The binder, a 90-residue helical minibinder, was modelled against a patch of β-strands and adjoining loops on bacterial polyribonucleotide nucleotidyltransferase, where aromatic and aliphatic side chains lie among charged ones. All structures described here, and every rise, fall or lack of change in binding, were computed rather than measured.

Target sequence: MKIAATDGDKAQHAIRRIEEITAEIEVGRIYNGKVTRIVDFGAFVAIGGGKEGLVHISQIADKRVEKVTDYLQMGQEVPVKVLEVDRQGRVRLSIKEATEQTPSAAAPEAPAAEQGE

Starting binder: SKEDLDEFFNLAFDWREFLNQTESPRKARDFIEDFKDFWHIFKDVTENGRVRRNRRKFRRLVRRMRRHGLPRRLSRRMIRLMRRVLRRYQ

Computed backbone of the complex, before any changes:
């Protein structure tokens, strides 16, 4: 429980920090992201380990999204799937592909636009 | 095209990194407005084919970015992408 709390905490912190720096982002994997900035072309989303990816507006939902703020807000936690990691570590993310892999019970409530027939 | 969207994506990341290093709220606002307008011009050309009016808008944006002090590494890439896009859809 509280074992080696003082020295163990510092070593554990350092080990965790090193693992975060050296951890590789896996293409195709779904992460729990947190929105860090909303822009007109999408949202930047933190995925842990000090890493940030971009969800392009075309990747937010399976339909045309006109305003990012209709679907996302600052600080929102949202599952994101890694589409691509370039050689400089830039991460491209998708919300719609992460949502499509989730069982229907875990999917977000149906967007009102899909029922707007 | 996919190639144009890919380069836009890479620019967005470099812009985000530059924005993170910007400590002046006034300068940050200027850079946000500059990249917002860049996106809207890019979108209007690639989706609607409106080259002539957007060439003028982009020329004004370039002068504004210069006054705001956007790093040359970033602005040169933005100009290169937009020139390619404007040429492609003329």
């Amino acid at each position: 429980m509280k074992i080696a709390a003082t020295d163990g905490d510092k070593a554990q912190h350092a080990i965790r920090r090193i693992e975060e720096i050296t951890a590789e982002i896996e293409v195709g994997r779904i992460y729990n992201g947190k929105v860090t900035r909303i822009v007109d072309f999408g949202a930047f989303v933190a995925i842990g380990g000090g890493k940030e990816g971009l969800v392009h507006i075309s990747q937010i939902a399976d339909k045309r999204v006109e305003k990012v703020t209709d679907y996302l807000q600052m600080g929102q936690e949202v599952p994101v799937k890694v589409l691509e990691v370039d050689r400089q570590g830039r991460v491209r993310l998708s919300i719609k592909e992460a949502t499509e892999q989730t069982p229907s019970a875990a999917a977000p409530e149906a967007p009102a636009a899909e029922q707007g027939e | 095209s996919k190639e144009d969207l890919d380069e836009f994506f890479n620019l967005a990341f470099d812009w985000r990194e530059f924005l993170n290093q910007t400590e002046s709220p006034r300068k940050a606002r200027d850079f946000i407005e500059d990249f917002k307008d860049f996106w809207h011009i890019f979108k209007d050309v690639t989706e609607n084919g409106r080259v002539r009016r957007n060439r003028r808008k982009f020329r004004r944006l370039v002068r504004r970015m210069r006054r705001h002090g956007l790093p040359r590494r970033l602005s040169r890439r933005m100009i290169r992408l937009m020139r390619r896009v404007l040429r492609r859809y003329q």

Each mutant was made from and compared with the parent, meaning the best design up to that point. Residues belong to the binder unless assigned to the target.

The first mutant carried E47Q in helix 2. The starting design could not be placed reliably on the target, so the partners of E47 were unknown. Predicted affinity decreased. The mutant also lacked a dependable pose, leaving the effect of removing the charge unexplained.

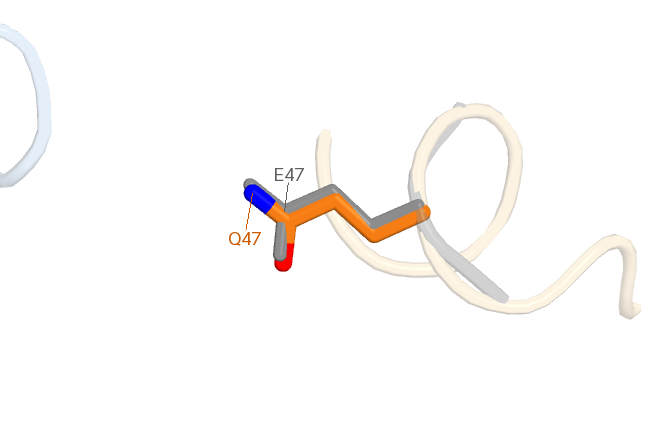
E47Q, with the old binder laid onto the new pose, the old side chain gray and the new one orange; target residues, blue in close-ups, are too distant to appear here. Throughout, dashed lines are the polar contacts of just the one model drawn; only those that persist from model to model count as bonds in the text.

R16K exchanged one positive side chain for another in helix 1, again with no known contacts. Computed binding went down, and the binder's placement remained uncertain.

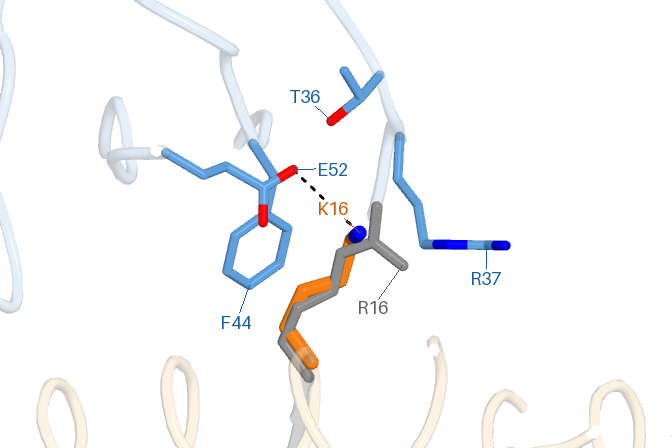
R16K beside target T36, R37, F44 and E52.

F13Y added a hydroxyl to a helix 1 ring whose partners were likewise undefined. Predicted affinity decreased, and no trustworthy complex emerged to suggest why.

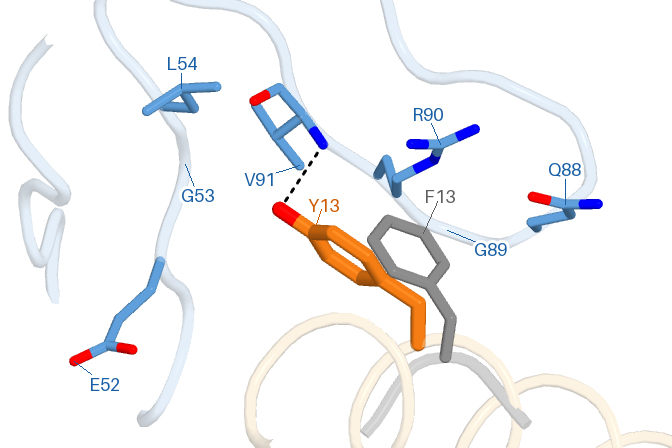
F13Y near target E52, G53, L54 and R90, with the old binder laid onto the new pose.

K36R replaced a helix 2 lysine, still without assignable contacts, in the starting design. Computed binding went up sharply, and this mutant became the parent. The binder now adopted a defined pose, with R36 resting against target loop residue D40. The broad guanidinium group may suit this acidic loop better than a lysine amine does, although no salt bridge was seen.

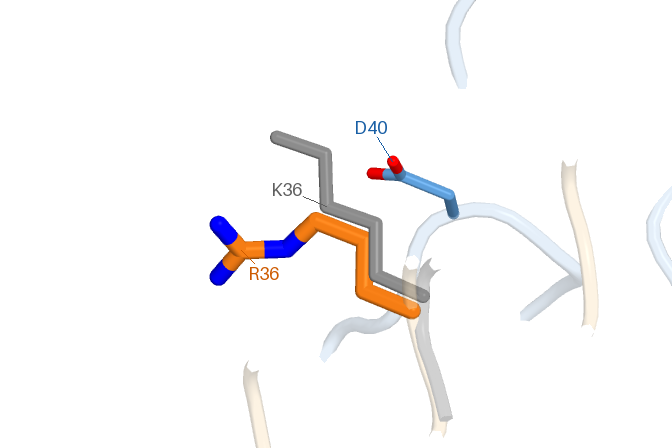
K36R next to target D40.

N10Y/F13V altered helix 1, where N10 hydrogen-bonded to target R90 and F13 lay against target F44, G53, L54 and R90. Predicted affinity decreased greatly. The pose became unreliable, perhaps because valine could not fill the space left by the ring or tyrosine could not reproduce the hydrogen bond; the two effects were not separated.

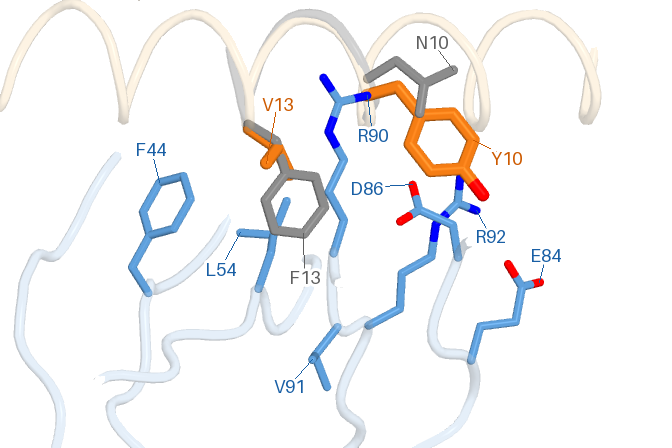
N10Y/F13V laid onto the parent's pose, near target F44, L54, R90 and R92.

R16K/I32L changed two neighbours of target R37. R16 lay against it despite their shared charge, touched target F44 and formed a salt bridge with target E52, whereas I32 only grazed R37. Computed binding went down steeply. The mutant could not be positioned with confidence, so its contacts offered no explanation.

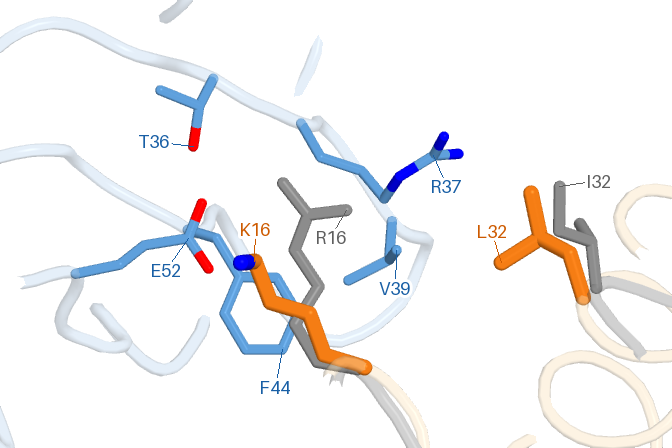
R16K/I32L laid onto the parent's pose, near target R37, V39, F44 and E52.

I32E/K43R replaced the same isoleucine at the edge of target R37, together with a helix 2 lysine close to the positive target R64. Predicted affinity increased, and both replacements were carried forward. E32 formed a salt bridge with target R37, while R43, still near R64, reached target I57 and hydrogen-bonded to the backbone of target V65. W39 gained contacts with target H56 and I57 and a hydrogen bond to the target D40 backbone, although L19 lost contact with target R37. Charge pairing, firmer anchoring on the loops, or both could account for the gain.

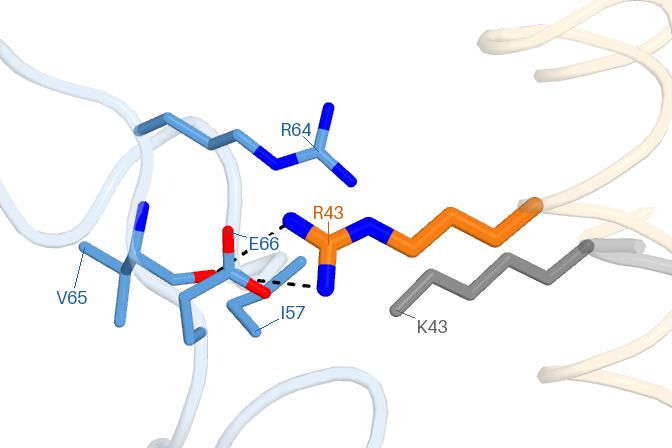
K43R among target I57, R64, V65 and E66.

F35Y added a hydroxyl to the helix 2 ring that leaned on target F41. A large decrease in predicted affinity followed. Y35 still met F41, and N10 gained a backbone hydrogen bond to target R90, so the contacts did not explain the loss. Burial of the polar hydroxyl was one possible cost.

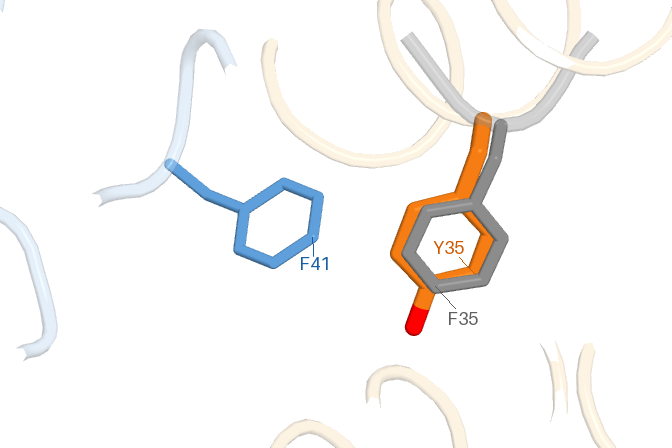
F35Y beside target F41.

F35L put an aliphatic side chain in place of that same partner of target F41. Computed binding went down markedly. L35 kept the contact, but W15 lost its own with F41. Together, the two mutants suggested that packing around this target ring depended on the particular shape and nonpolar character of phenylalanine.

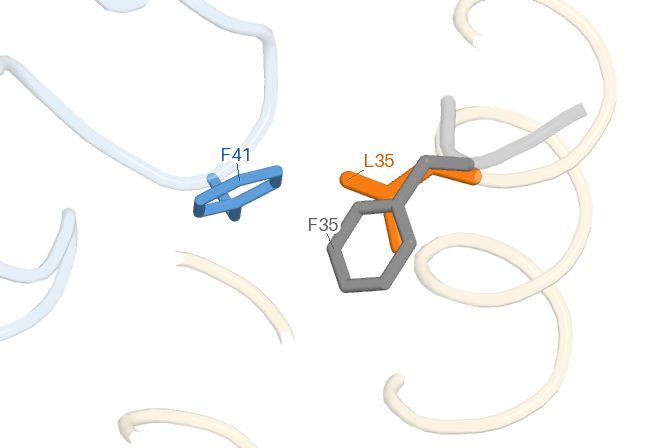
F35L beside target F41.

F13I replaced the ring spanning target F44, G53, L54 and R90. Predicted affinity decreased substantially. I13 retained only L54 and R90, and R77 came near the like-charged target R90. New contacts from N10 to target R90 and R92 evidently did not compensate. The shorter, branched side chain probably covered too little of the sheet.

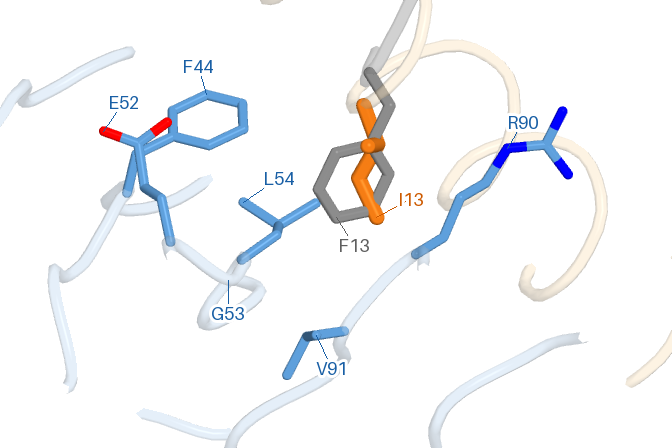
F13I with target F44, G53, L54 and R90.

N20H/R43M combined a helix 1 position that had no persistent target partner with the arginine that engaged target I57 and the V65 backbone. Computed binding went down by a wide margin. Neither new residue held a steady contact, and W39 lost target I57 and its hydrogen bond to the target D40 backbone. Methionine's side chain cannot donate a hydrogen bond, making R43M the likelier cause, although it was not tested alone.

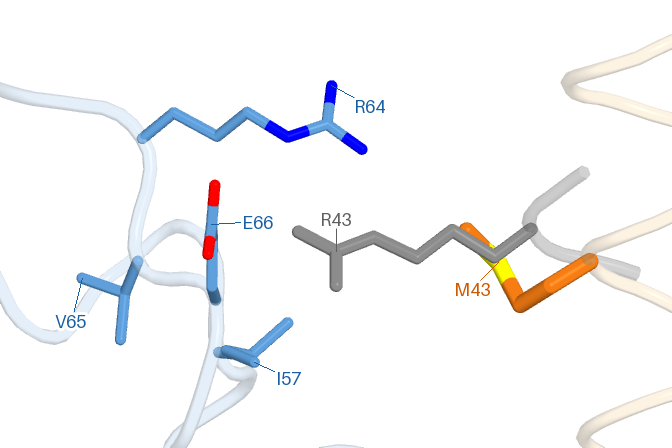
R43M near target I57, R64, V65 and E66.

F9W/W39K changed two aromatic residues: F9 sat against target L54, H56 and R92, and W39 against target D40, F41, H56 and I57. Predicted affinity decreased sharply, and no reliable pose remained. Crowding at position 9 and loss of the broad indole surface at position 39 were both plausible causes.

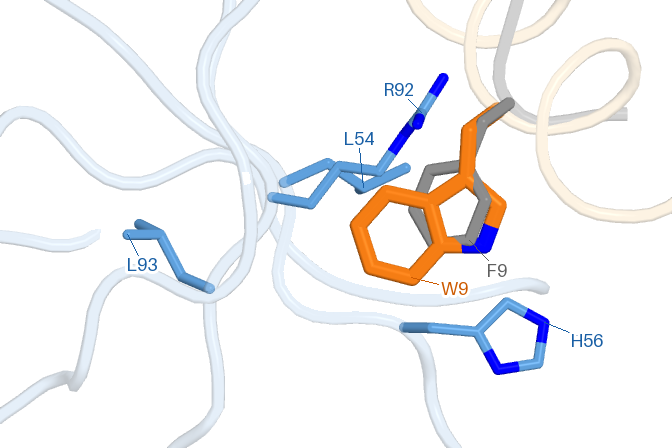
F9W with target L54, H56, R92 and L93.

D14L removed a helix 1 carboxylate that formed a salt bridge with target R90. Computed binding was essentially unchanged, and the parent was retained. L14 only brushed R90, but E17 took up a salt bridge with it, which may have offset the loss.

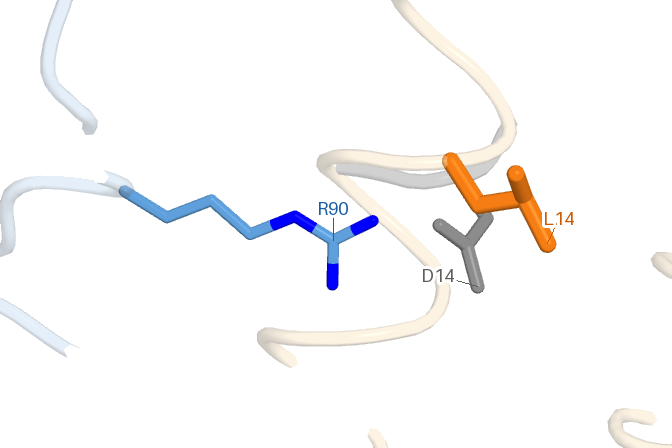
D14L next to target R90.

F9M placed a flexible side chain where the ring had touched target L54, H56 and R92. Computed binding went up, making this mutant the parent. M9 kept the same partners, while F8 gained contact with target H56, F13 reached target R92, and N10 hydrogen-bonded to that arginine. K2 no longer lay near the like charge of target R92. Methionine may have let helix 1 settle more closely onto the sheet.

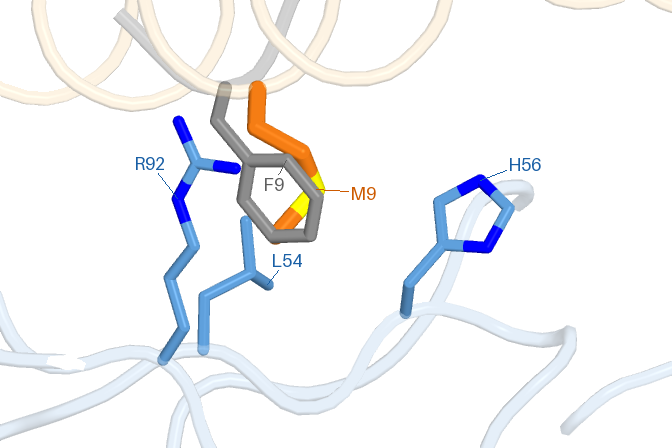
F9M among target L54, H56 and R92.

D14P introduced proline in place of the aspartate paired with target R90. Predicted affinity decreased. P14 scarcely reached R90, no substitute salt bridge appeared, and F8 lost contact with target H56. Because leucine had been tolerated here, distortion of the helix by proline was a likely contributor.

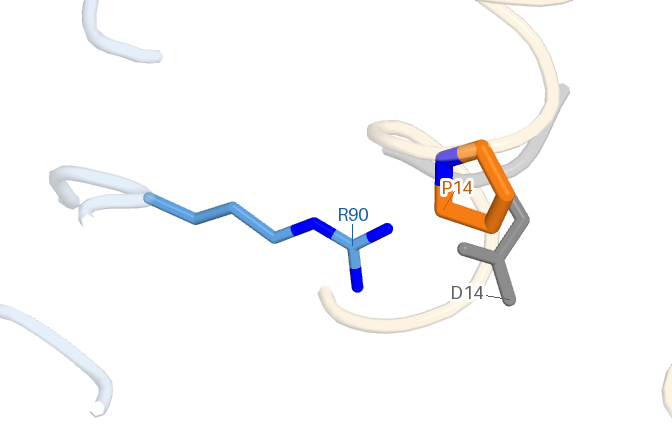
D14P next to target R90.

F8M replaced a helix 1 ring that contacted target F41 and H56. Computed binding went down strongly. M8 made no lasting contact with the target, suggesting that a rigid aromatic face was needed to engage those rings.

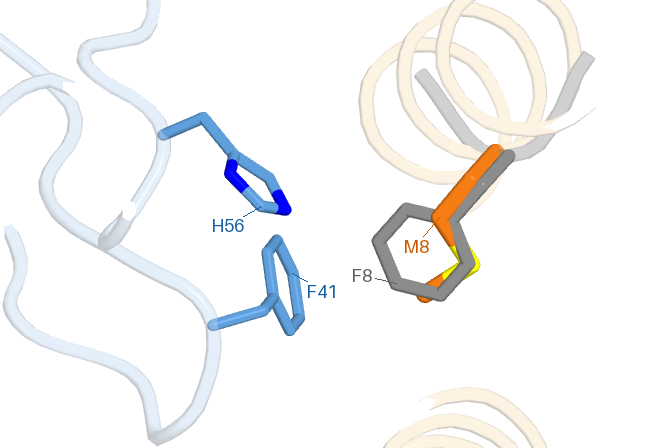
F8M near target F41 and H56.

W15Y/R16K altered adjacent helix 1 residues. W15 touched target V39 and F41, while R16 lay on target R37 and F44 and paired with target E52. Predicted affinity stayed about level, and the replacements were not kept. Y15 had no steady partner; K16 preserved the F44 contact and E52 salt bridge but left R37, and R43 picked up contact with target I57. Relief of charge repulsion may have balanced the lost packing, though the earlier mutants containing R16K had fared worse in other parents.

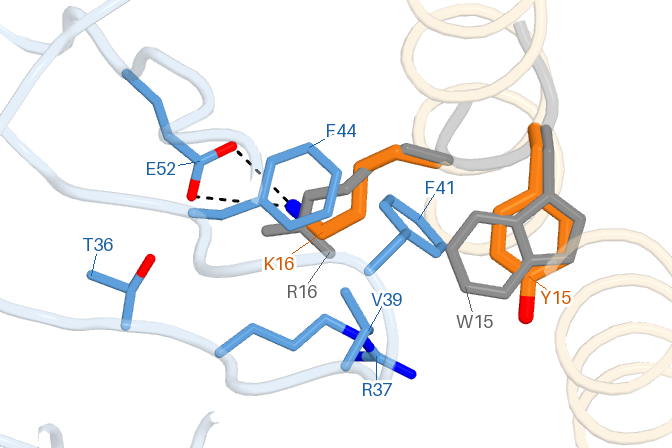
W15Y/R16K with target R37, V39, F41, F44 and E52.

M9I/H40N replaced the methionine lying on target L54, H56 and R92, and a helix 2 histidine that touched and hydrogen-bonded to target D40. There was no appreciable change in computed binding, so the parent stood. I9 kept the methionine's partners, whereas N40 made only marginal contact with D40. Unless the two effects cancelled, position 9 accepted another aliphatic residue and the histidine's hydrogen bond mattered little.

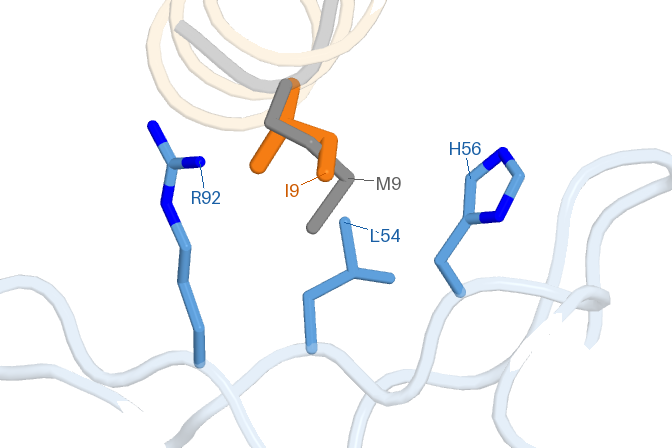
M9I among target L54, H56 and R92.

The best design overall was F9M/I32E/K36R/K43R, which had a confidently modelled interface and a far higher predicted affinity than the starting binder.

Final binder: SKEDLDEFMNLAFDWREFLNQTESPRKARDFEEDFRDFWHIFRDVTENGRVRRNRRKFRRLVRRMRRHGLPRRLSRRMIRLMRRVLRRYQ

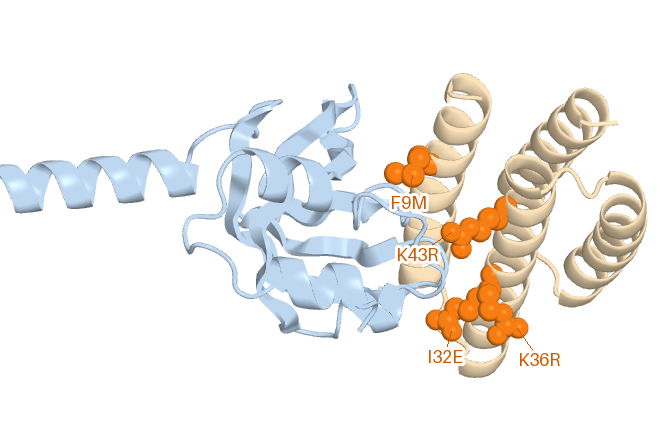
The final complex, with the target pale blue, the binder pale orange and the side chains that differ from the start as orange spheres.

Overall, the predictions favored a binder that covered the target's nonpolar centre with two helices and matched the charges around it. On helix 1, they favored phenylalanine at position 8 against target F41 and H56, phenylalanine at position 13 over target L54 and R90, and methionine, or possibly isoleucine, at position 9. On helix 2, they favored phenylalanine at position 35 against target F41 and, most clearly, arginine at position 36 beside target D40. Tryptophan at position 39 across the target loops, glutamate at position 32 facing target R37 and arginine at position 43 reaching the target V65 backbone were supported only by paired replacements. The better designs also kept a positive residue at position 16, most safely arginine, near target E52, and an acidic residue at position 14 or 17 paired with target R90. Positions 15 and 40 appeared more permissive. The predictions disfavored aliphatic replacements for F8, F13 or F35, hydroxyls on the latter two rings, and proline at position 14 within helix 1.